# A nanobody against a Formosa TonB-dependent receptor, variant by variant

An asparagine sits just ahead of a pair of isoleucines on one strand of the target, placing an amide that can both donate and accept hydrogen bonds beside plain hydrocarbon. The target is a TonB-dependent receptor from Formosa, possibly a single domain of it, and the binder is a nanobody.

Target sequence: MSLKLTIFYLLFSFVSIPQEIKISGKVQDQNDLPISYANIILINKQDSSKILGTITNESGYFVIENIQAGTYNLEVSFVGYSSYTSELVIDKVLYLEPVALKEASQEELKVIEVFVDEPNE

Starting binder: ELQLVESGGGLVQAGGSLTVSCAASGFTGDFFFMGWSRQAPGKERELVAAIFSNGYLYYADTVKGRFTISRDNAKNTLYLQMNSLKPEDTAMYYCAKGELEYGTVTEYWGQGTQVTVSG

Co-folded model of the target and the binder:
């Protein structure tokens, strides 16, 4: 009886653990004003074939759900701003500190114009 | 139906150049990225380069300065210009497209084109 219950508990623990890790945060400019529709990109450092991502809402907030635990590169970007990058170890729900984007230099803007086609498809 | 069709792979000498291309058709979702991944024999697949809908460009460190990703203005073809090729660049190159729906990116892959670098 107790052995069968222990086996069931162990199987339940392994089978029913959902990968429901979430992260959330806010994107803003250097004046603390929200940046809407900024791209949020997570690339797993051990499995870079998968990209998780979302965009910020009208108030500059974002949520990414269904994240497997791991180490990630976080990229935050918006047209006209320099990309923000950070390494994140994600092993639980995270509420990130606000990401403040800096305006891109003229050199960065020239590169973007050459390599970017139409953002709307 | 959704299709990503790669072409332009082949054999090339080390130090040489090659351009691979990807034609996309049948997609109706919101564009998030288009990009190239590669898988060498016995290795895990890696993202090589990508163009995101907001203009951000990604390059893996191993290819920065040698590879250039671009899209045709007609909006249906993605290119990867590969210069200064090394034997380590030998891989199957896959076109990928990501569409954003409900806070989740759904990725679509082509069948791949083989690039082999000799020397």
């Amino acid at each position: 009886m107790s052995l069968k219950l222990t086996i069931f508990y162990l199987l339940f623990s392994f089978v029913s653990i959902p990968q429901e890790i979430k992260i959330s945060g806010k994107v803003q400019d250097q004046n603390d004003l929200p940046i809407s529709y900024a791209n949020i990109i997570l690339i797993n450092k051990q499995d870079s074939s998968k990209i998780l991502g979302t965009i910020t809402n009208e108030s500059g907030y974002f949520v990414i759900e269904n994240i497997q635990a791991g180490t990630y590169n976080l990229e935050v970007s918006f047209v006209g701003y320099s990309s923000y990058t950070s390494e994140l170890v994600i092993d639980k729900v995270l509420y990130l500190e606000p990401v403040a984007l800096k305006e891109a230099s003229q050199e960065e803007l020239k590169v973007i114009e050459v390599f970017v086609d139409e953002p709307n498809e | 139906e959704l299709q990503l069709v790669e072409s332009g792979g082949g054999l090339v000498q080390a130090g040489g150049s090659l351009t691979v291309s990807c034609a996309a058709s049948g997609f109706t979702g919101d564009f998030f990225f288009m990009g190239w991944s590669r898988q060498a024999p016995g290795k895990e697949r890696e993202l090589v380069a990508a163009i995101f809908s907001n203009g951000y460009l990604y390059y893996a460190d191993t290819v920065k300065g040698r590879f250039t990703i671009s899209r045709d203005n007609a909006k249906n073809t993605l290119y990867l210009q590969m210069n200064s090729l090394k034997p380590e660049d030998t891989a199957m190159y896959y076109c990928a497209k990501g569409e954003l729906e409900y806070g989740t990116v759904t990725e679509y892959w082509g069948q791949g084109t083989q690039v082999t670098v000799s020397g």

That asparagine is the target's Asn39. Numbering is sequential along each chain and follows no antibody scheme. All structures and binding outcomes here come from computational prediction, and none is measured. Each variant is built on the incumbent, the best design so far, and compared with it.

## F52Y and Y58V

Both substitutions fall in CDR2, the binder's second recognition loop. The starting design has no reliable placement on the target, so Phe52 and Tyr58 have no known partners. Think of the pair as a predicted downgrade to binding. The variant is not reliably placed either, and the added hydroxyl cannot be judged apart from the lost ring.

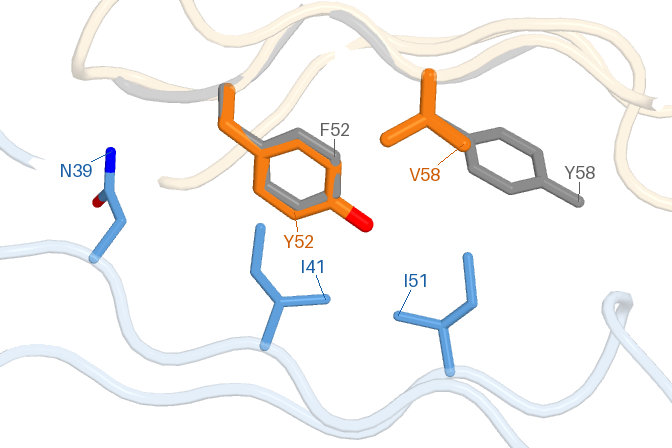
F52Y and Y58V with the old binder laid onto the new pose, showing old side chains in gray, new ones in orange, and target Asn39, Ile41 and Ile51 in blue. Dashes in these pictures mark polar contacts in a single prediction; the text goes by what most predictions agree on, which may be fewer bonds.

## F52Y

Let's talk about F52Y alone, which adds a hydroxyl to the binder's Phe52. It is predicted to hurt binding. The position may prefer a nonpolar ring, though there are no trustworthy contacts to confirm that.

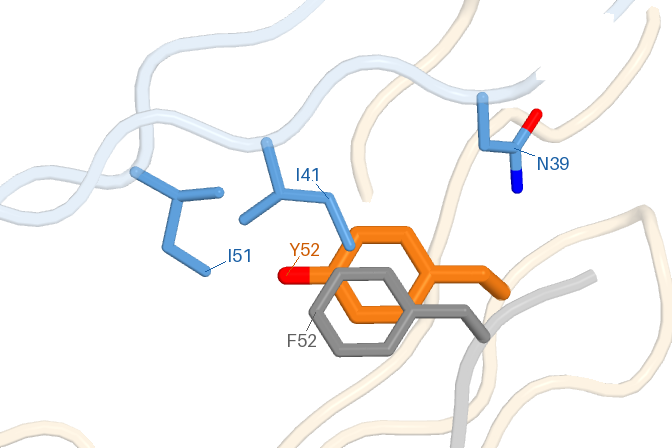
F52Y beside target Asn39, Ile41 and Ile51.

## F32E and E107T

The binder's Phe32, in CDR1, becomes an acid, while Glu107, in CDR3, becomes a small neutral residue. Neither has established contacts. This variant is expected to bind more weakly than the incumbent. Its placement stays uncertain, and either substitution could be responsible.

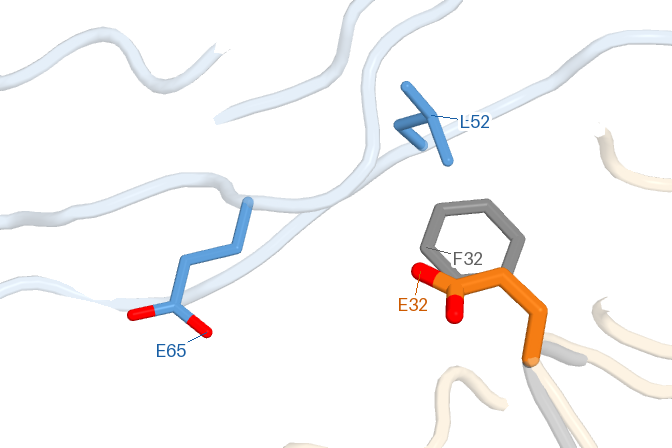
F32E near target Leu52 and Glu65, with the old binder laid onto the new pose.

## F32T

F32T trades the same CDR1 ring for a short, polar side chain. In the prediction, it weakens binding. The loss of hydrophobic surface is a plausible cause, but no dependable pose shows it.

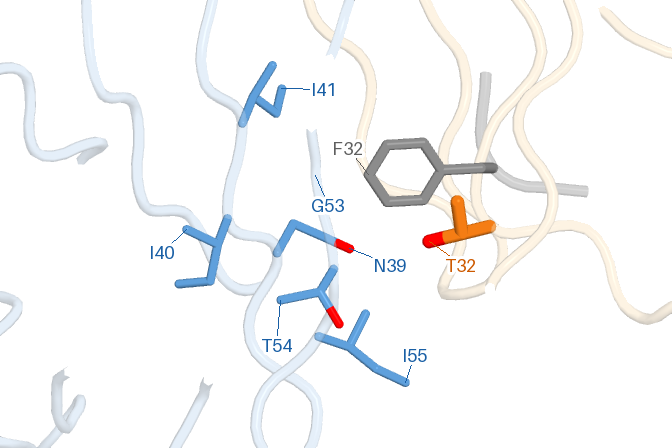
F32T with target Asn39, Ile41, Gly53, Thr54 and Ile55.

## Y56N and V105K

Two changes are made to the binder: Tyr56 in CDR2 shrinks to asparagine, and Val105 in CDR3 becomes a charged lysine. The computed outcome for binding is a decline. With contacts unresolved before and after, the cause remains open.

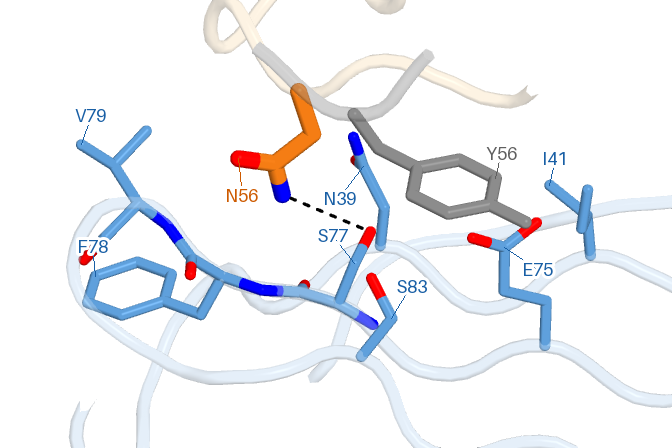
Y56N with target Glu75, Ser77, Phe78, Val79 and Ser83.

## S53A

This substitution removes the hydroxyl from the binder's Ser53 in CDR2, whose partners are also unknown. Think of S53A as a neutral edit for predicted binding. The complex is still poorly defined, and the starting design remains the incumbent.

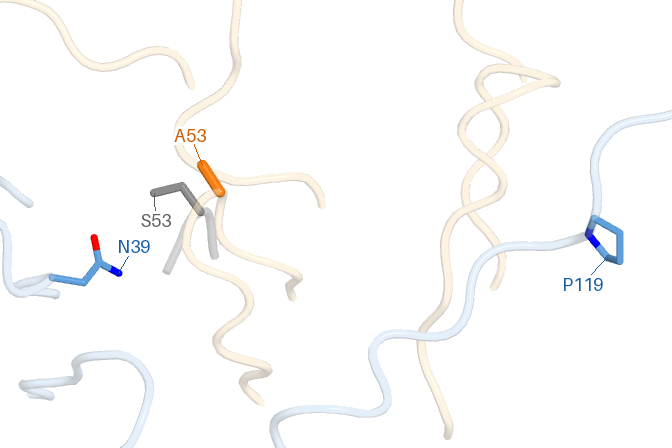
S53A with target Asn39 and Pro119.

## E107Q

Let's talk about E107Q, which turns the binder's Glu107 into an uncharged amide of nearly the same shape. It helps predicted binding greatly, and the variant becomes the incumbent.

The binder now has a credible pose, in which Gln107 hydrogen-bonds to the backbone of target Ser49 and Ile51. An amide can donate to a backbone carbonyl where a carboxylate cannot, and it costs less to pull out of water. Either could explain the gain. The earlier threonine also removed the charge, but its effect cannot be separated from that of F32E.

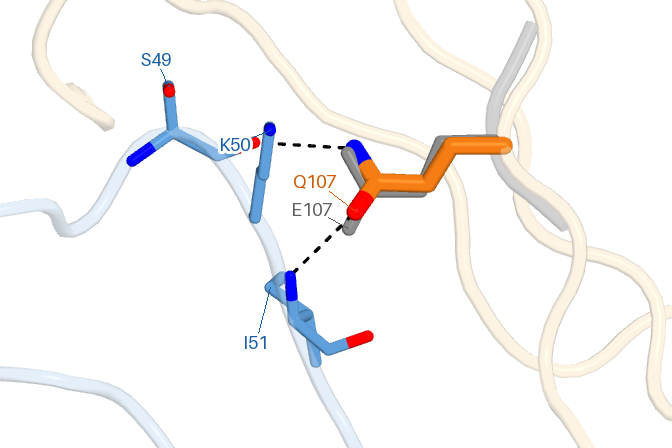
E107Q beside target Ser49, Lys50 and Ile51.

## F32Y

The binder's Phe32 now rests against target Asn39, Ile41 and Gly53, and F32Y gives it a hydroxyl. The variant is expected to show weaker binding than the incumbent.

Tyr32 hydrogen-bonds to target Asn39 and the backbone of Ile40 and Thr54, but leaves Ile41. The pose shifts, and the losses include binder Ser53's bond to target Asn39 and binder Leu100's contact with target Ile55. The new hydrogen bonds apparently do not repay the rearrangement.

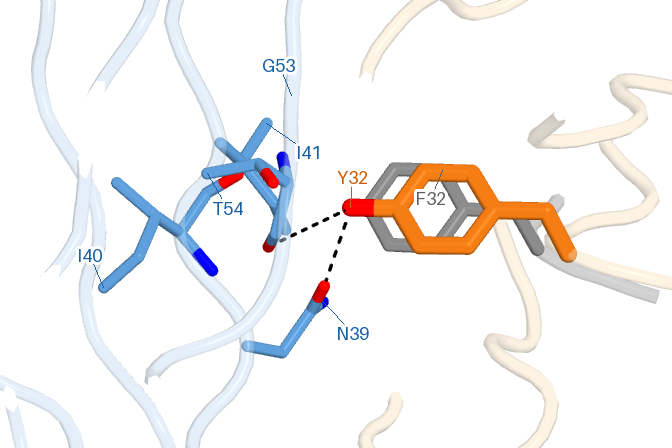
F32Y among target Asn39, Ile40, Ile41, Gly53 and Thr54.

## N54D

The binder's Asn54, in CDR2, lies against target Asn39 and hydrogen-bonds to Ser77. N54D keeps its size and adds a negative charge. The substitution strengthens modelled binding and is carried forward.

In a shifted pose, Asp54 hydrogen-bonds to target Asn39 and the backbone of Val79, and also packs against that valine. The binder's framework Arg45 gains backbone bonds to target Ser48 and Ser49, while binder Phe33 and Leu47 give up contacts. A short carboxylate probably suits the hydrogen-bond donors here, though the repositioning may contribute too.

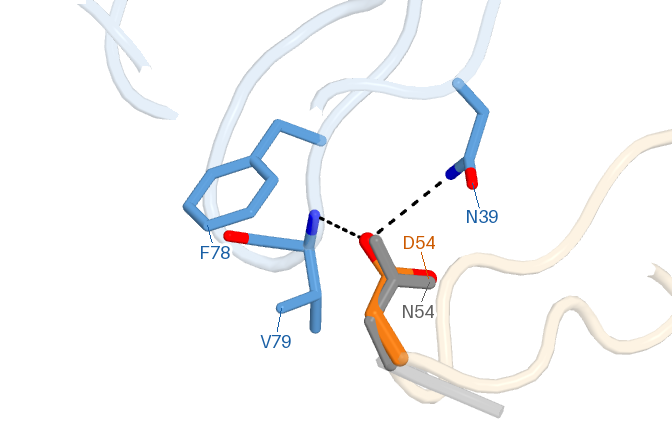
N54D with target Asn39, Phe78 and Val79, the old binder laid onto the new pose.

## F52I and D54R

The binder's Phe52, which lies against target Asn39 and Ile41, becomes isoleucine. Its Asp54, bonded to target Asn39 and Val79, becomes arginine. The predicted outcome for binding is a steep decline.

Ile52 keeps the same partners, but Arg54 only grazes target Tyr37, Phe78 and Val79, and the pose moves. The lost hydrogen bonds cast suspicion on the long, positive arginine, although this variant does not isolate it.

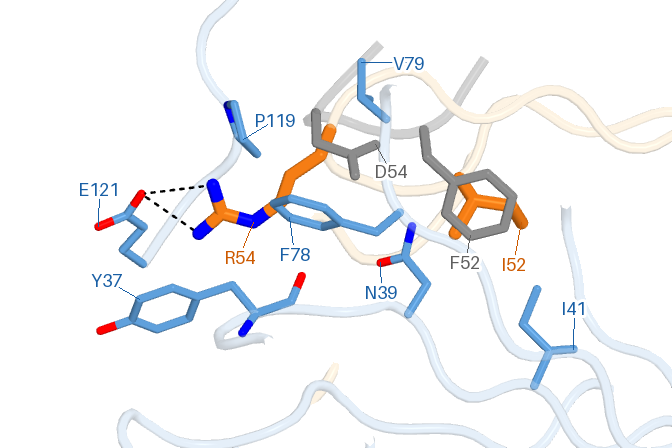
D54R and F52I with target Tyr37, Asn39, Ile41, Phe78 and Val79.

## Y102G and G103S

In the binder's CDR3, Tyr102 has no consistent partner, and Gly103 only brushes target Leu52, Gly53 and Ile64. Think of Y102G with G103S as a predicted upgrade to binding. Both join the incumbent.

Ser103 pairs backbone to backbone with target Gly53, packs against Ile64 and Glu65, and hydrogen-bonds to the Glu65 backbone. The binder's Gly102 makes only glancing contact with target Gly53. Its flexibility may let the serine settle, but the credit belongs to the pair.

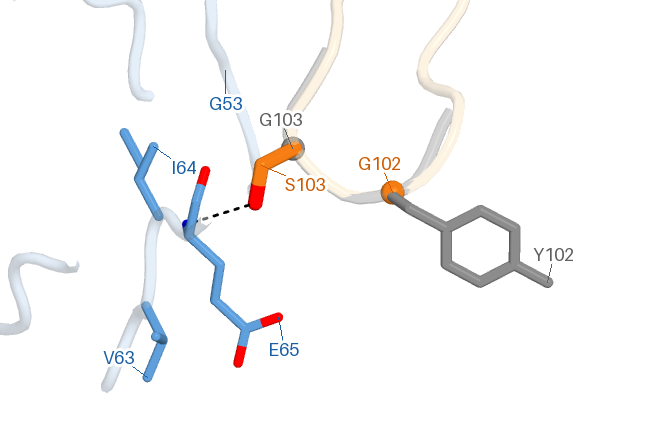
G103S and Y102G with target Gly53, Val63, Ile64 and Glu65.

## D54E and Y56V

D54E lengthens the binder acid that holds target Asn39 and Val79. Y56V removes a tyrosine that hydrogen-bonds to target Glu75 and Ser83 and lies across Ser77, Phe78 and Val79. The variant is expected to bind far more weakly than the incumbent.

The pose shifts and both positions lose their hydrogen bonds. Glu54 merely rests against target Asn39 and Phe78, while Val56 hardly reaches the surface. One side chain is probably too long and the other too short, with their shares of the damage unknown.

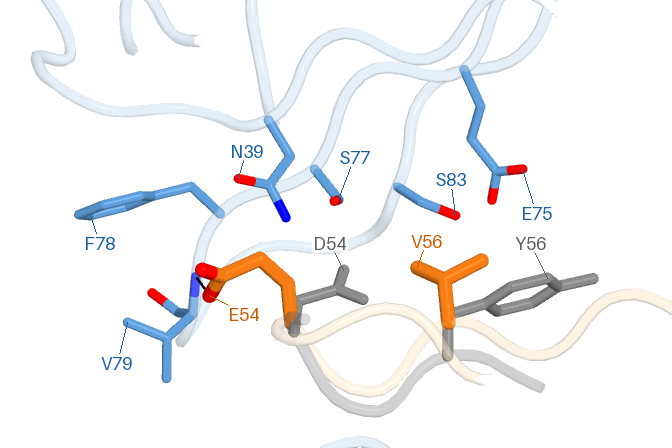
Y56V and D54E with target Asn39, Glu75, Ser77, Phe78, Val79 and Ser83, the old binder laid onto the new pose.

## L57Y

Let's talk about L57Y, at a binder CDR2 leucine that makes no lasting contact with the target. It is predicted to hurt binding badly. Tyr57 does reach target Ile112, so the contacts do not explain the loss. A residue without a partner is not necessarily free to change.

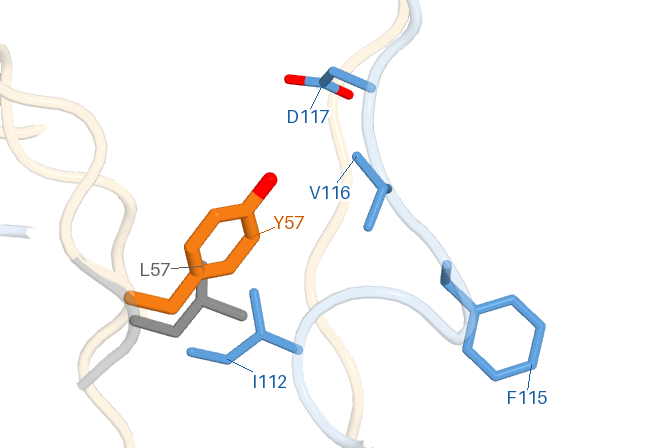
L57Y with target Ile112, Phe115, Val116 and Asp117.

## S103Q

The binder's Ser103, seated against target Gly53, Ile64 and Glu65, grows into glutamine. This variant is predicted to show weaker binding than the incumbent.

Gln103 keeps the backbone pairing with target Gly53 and the contact with Ile64, but loses Glu65 and bonds to the Val63 backbone instead. Binder Phe32 also parts from target Ile55. The longer side chain likely overshoots the spot that serine fits.

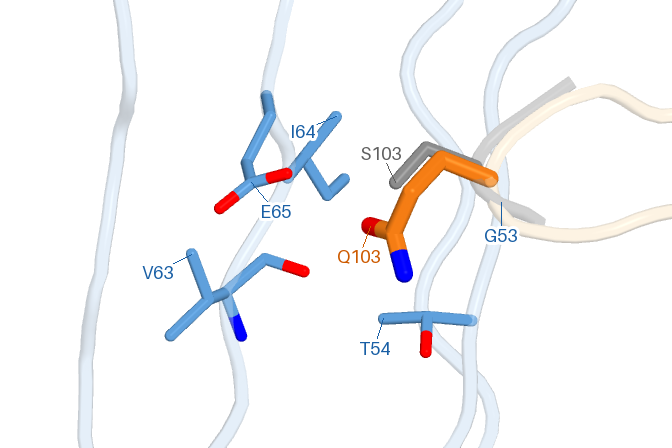
S103Q with target Gly53, Val63, Ile64 and Glu65.

## Y58N

The binder's Tyr58 leans on target Ile41 and Glu75, and Y58N replaces its ring with a small amide. The substitution sharply weakens computed binding.

Asn58 scarcely meets target Glu75, and binder Arg45 loses its backbone pairing with target Ser49. Asparagine seems too short to fill the space the ring occupied.

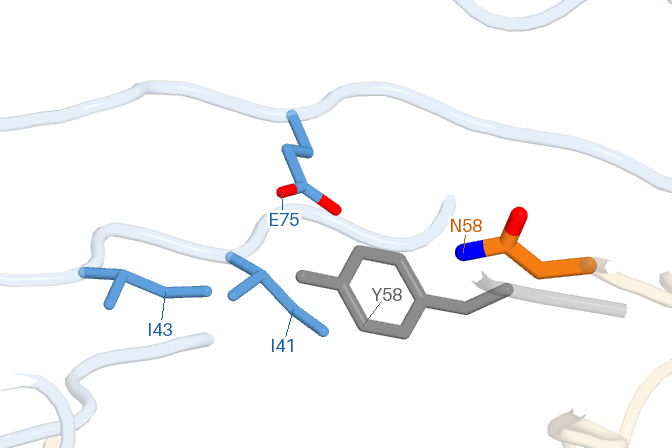
Y58N with target Ile41, Ile43 and Glu75.

## D54N

The binder's Asp54, bonded to target Asn39 and the Val79 backbone, returns to the original asparagine. The modelled outcome for binding is a large decline.

Asn54 keeps a bond to target Asn39 but loses Val79, and binder Tyr56 lifts away from target Phe78 and Val79. Since size barely changes, this points to the carboxylate itself, which may accept a bond from the target backbone and so hold the nearby tyrosine in place.

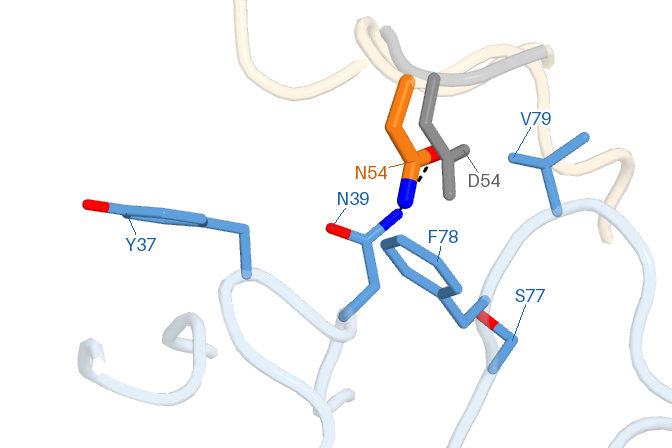
D54N with target Asn39, Ser77, Phe78 and Val79.

## S103R

Here the binder's Ser103, which touches target Gly53, Ile64 and the acidic Glu65, becomes a positive arginine. Think of S103R as a major downgrade to predicted binding.

No salt bridge to target Glu65 appears. The pose shifts, Arg103 is left bonding through its backbone to target Thr54, and binder Arg45 loses its bonds to target Ser48 and Ser49. Bulk probably outweighs any attraction between the charges.

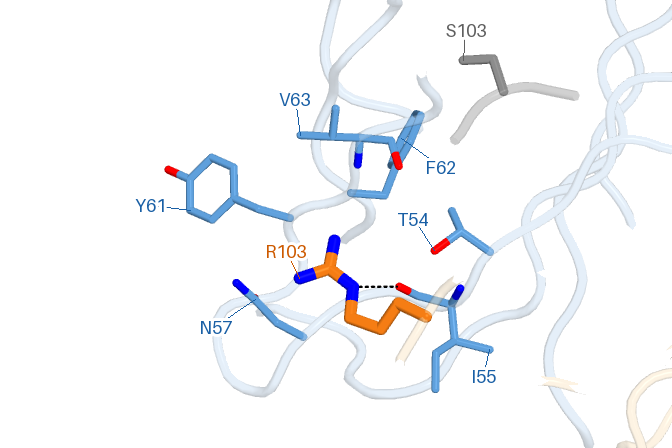
S103R with target Thr54, Ile55, Asn57 and Val63, the old binder laid onto the new pose.

## S103G and V105I

Let's talk about S103G with V105I. The first strips away the binder side chain next to target Ile64 and Glu65. The second enlarges a valine that pairs with the target's Ile51 backbone and touches Ile51 and Leu52. Together they are predicted to hurt binding severely.

Gly103 barely meets the target. Ile105 still packs against it, now including target Gly53, but both positions lose their backbone pairing. That loosening of CDR3 is the likely cause, and either substitution could trigger it.

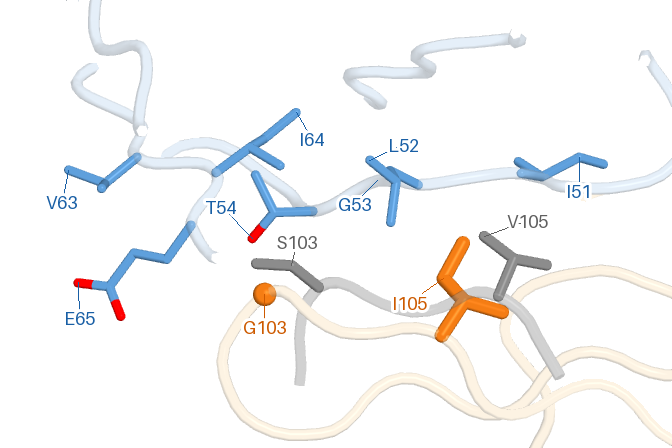
S103G and V105I with target Ile51, Leu52, Gly53, Ile64 and Glu65.

## Y58H

The binder's Tyr58, resting on target Ile41 and Glu75, becomes histidine, a smaller and more polar ring. The variant is expected to bind on par with the incumbent, which stays in place.

His58 gives up that packing but hydrogen-bonds to target Glu75. The exchange seems about even, perhaps because histidine has the reach that asparagine lacks.

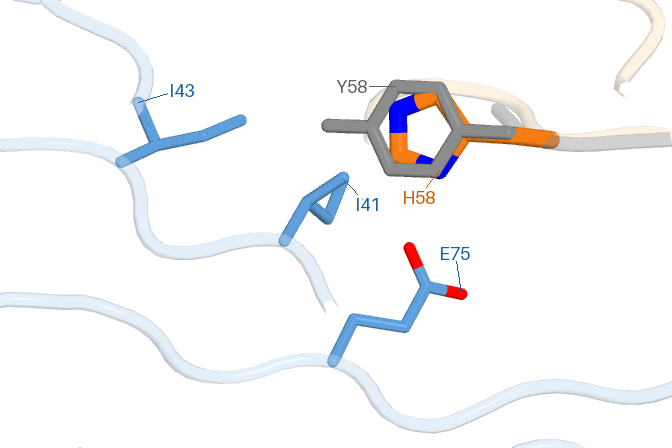
Y58H with target Ile41, Ile43 and Glu75.

## The final design and what the target wants

The best design carries N54D, Y102G, G103S and E107Q. It is predicted to bind far better than the starting design, with a confidently modelled interface.

Final binder: ELQLVESGGGLVQAGGSLTVSCAASGFTGDFFFMGWSRQAPGKERELVAAIFSDGYLYYADTVKGRFTISRDNAKNTLYLQMNSLKPEDTAMYYCAKGELEGSTVTQYWGQGTQVTVSG

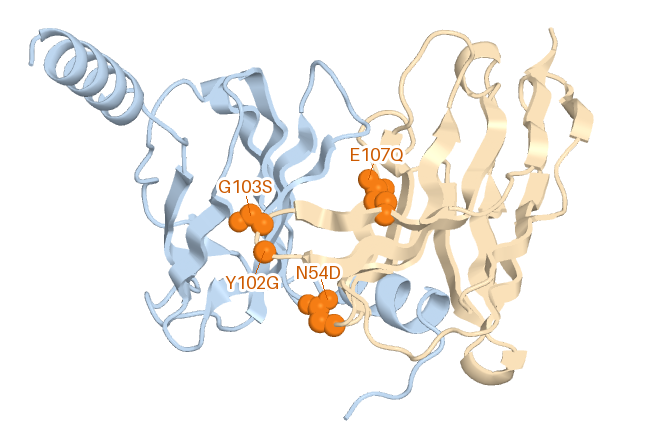
The whole final complex, with the target in pale blue, the binder in pale orange, and side chains that differ from the start as orange spheres.

The predictions favor a binder that hydrogen-bonds to the target's backbone from Ser48 to Gly53. The binder's Arg45, Ser103 and Val105 do this through their own backbones, joined by Gln107. A neutral amide is preferred over an acid at 107. At 103, small, polar serine, with glycine before it, fares better than glutamine or arginine.

Around target Asn39 and Ile41, the predictions favor phenylalanine at binder positions 32 and 52, and aspartate at 54 to link target Asn39 with the Val79 backbone. Binder Tyr56 covers the neighboring target surface from Glu75 to Ser83, although it is never changed alone. Position 58 appears to need a ring that reaches target Glu75, and either tyrosine or histidine serves.

The same predictions argue against adding hydroxyls to the binder's rings at 32 and 52, placing tyrosine at 57, shortening 58 to asparagine, or lengthening 103. Longer side chains at 54 also look unfavorable, though they appear only in paired substitutions. Several losing variants make new contacts, so weigh each gain against what the rest of the interface gives up.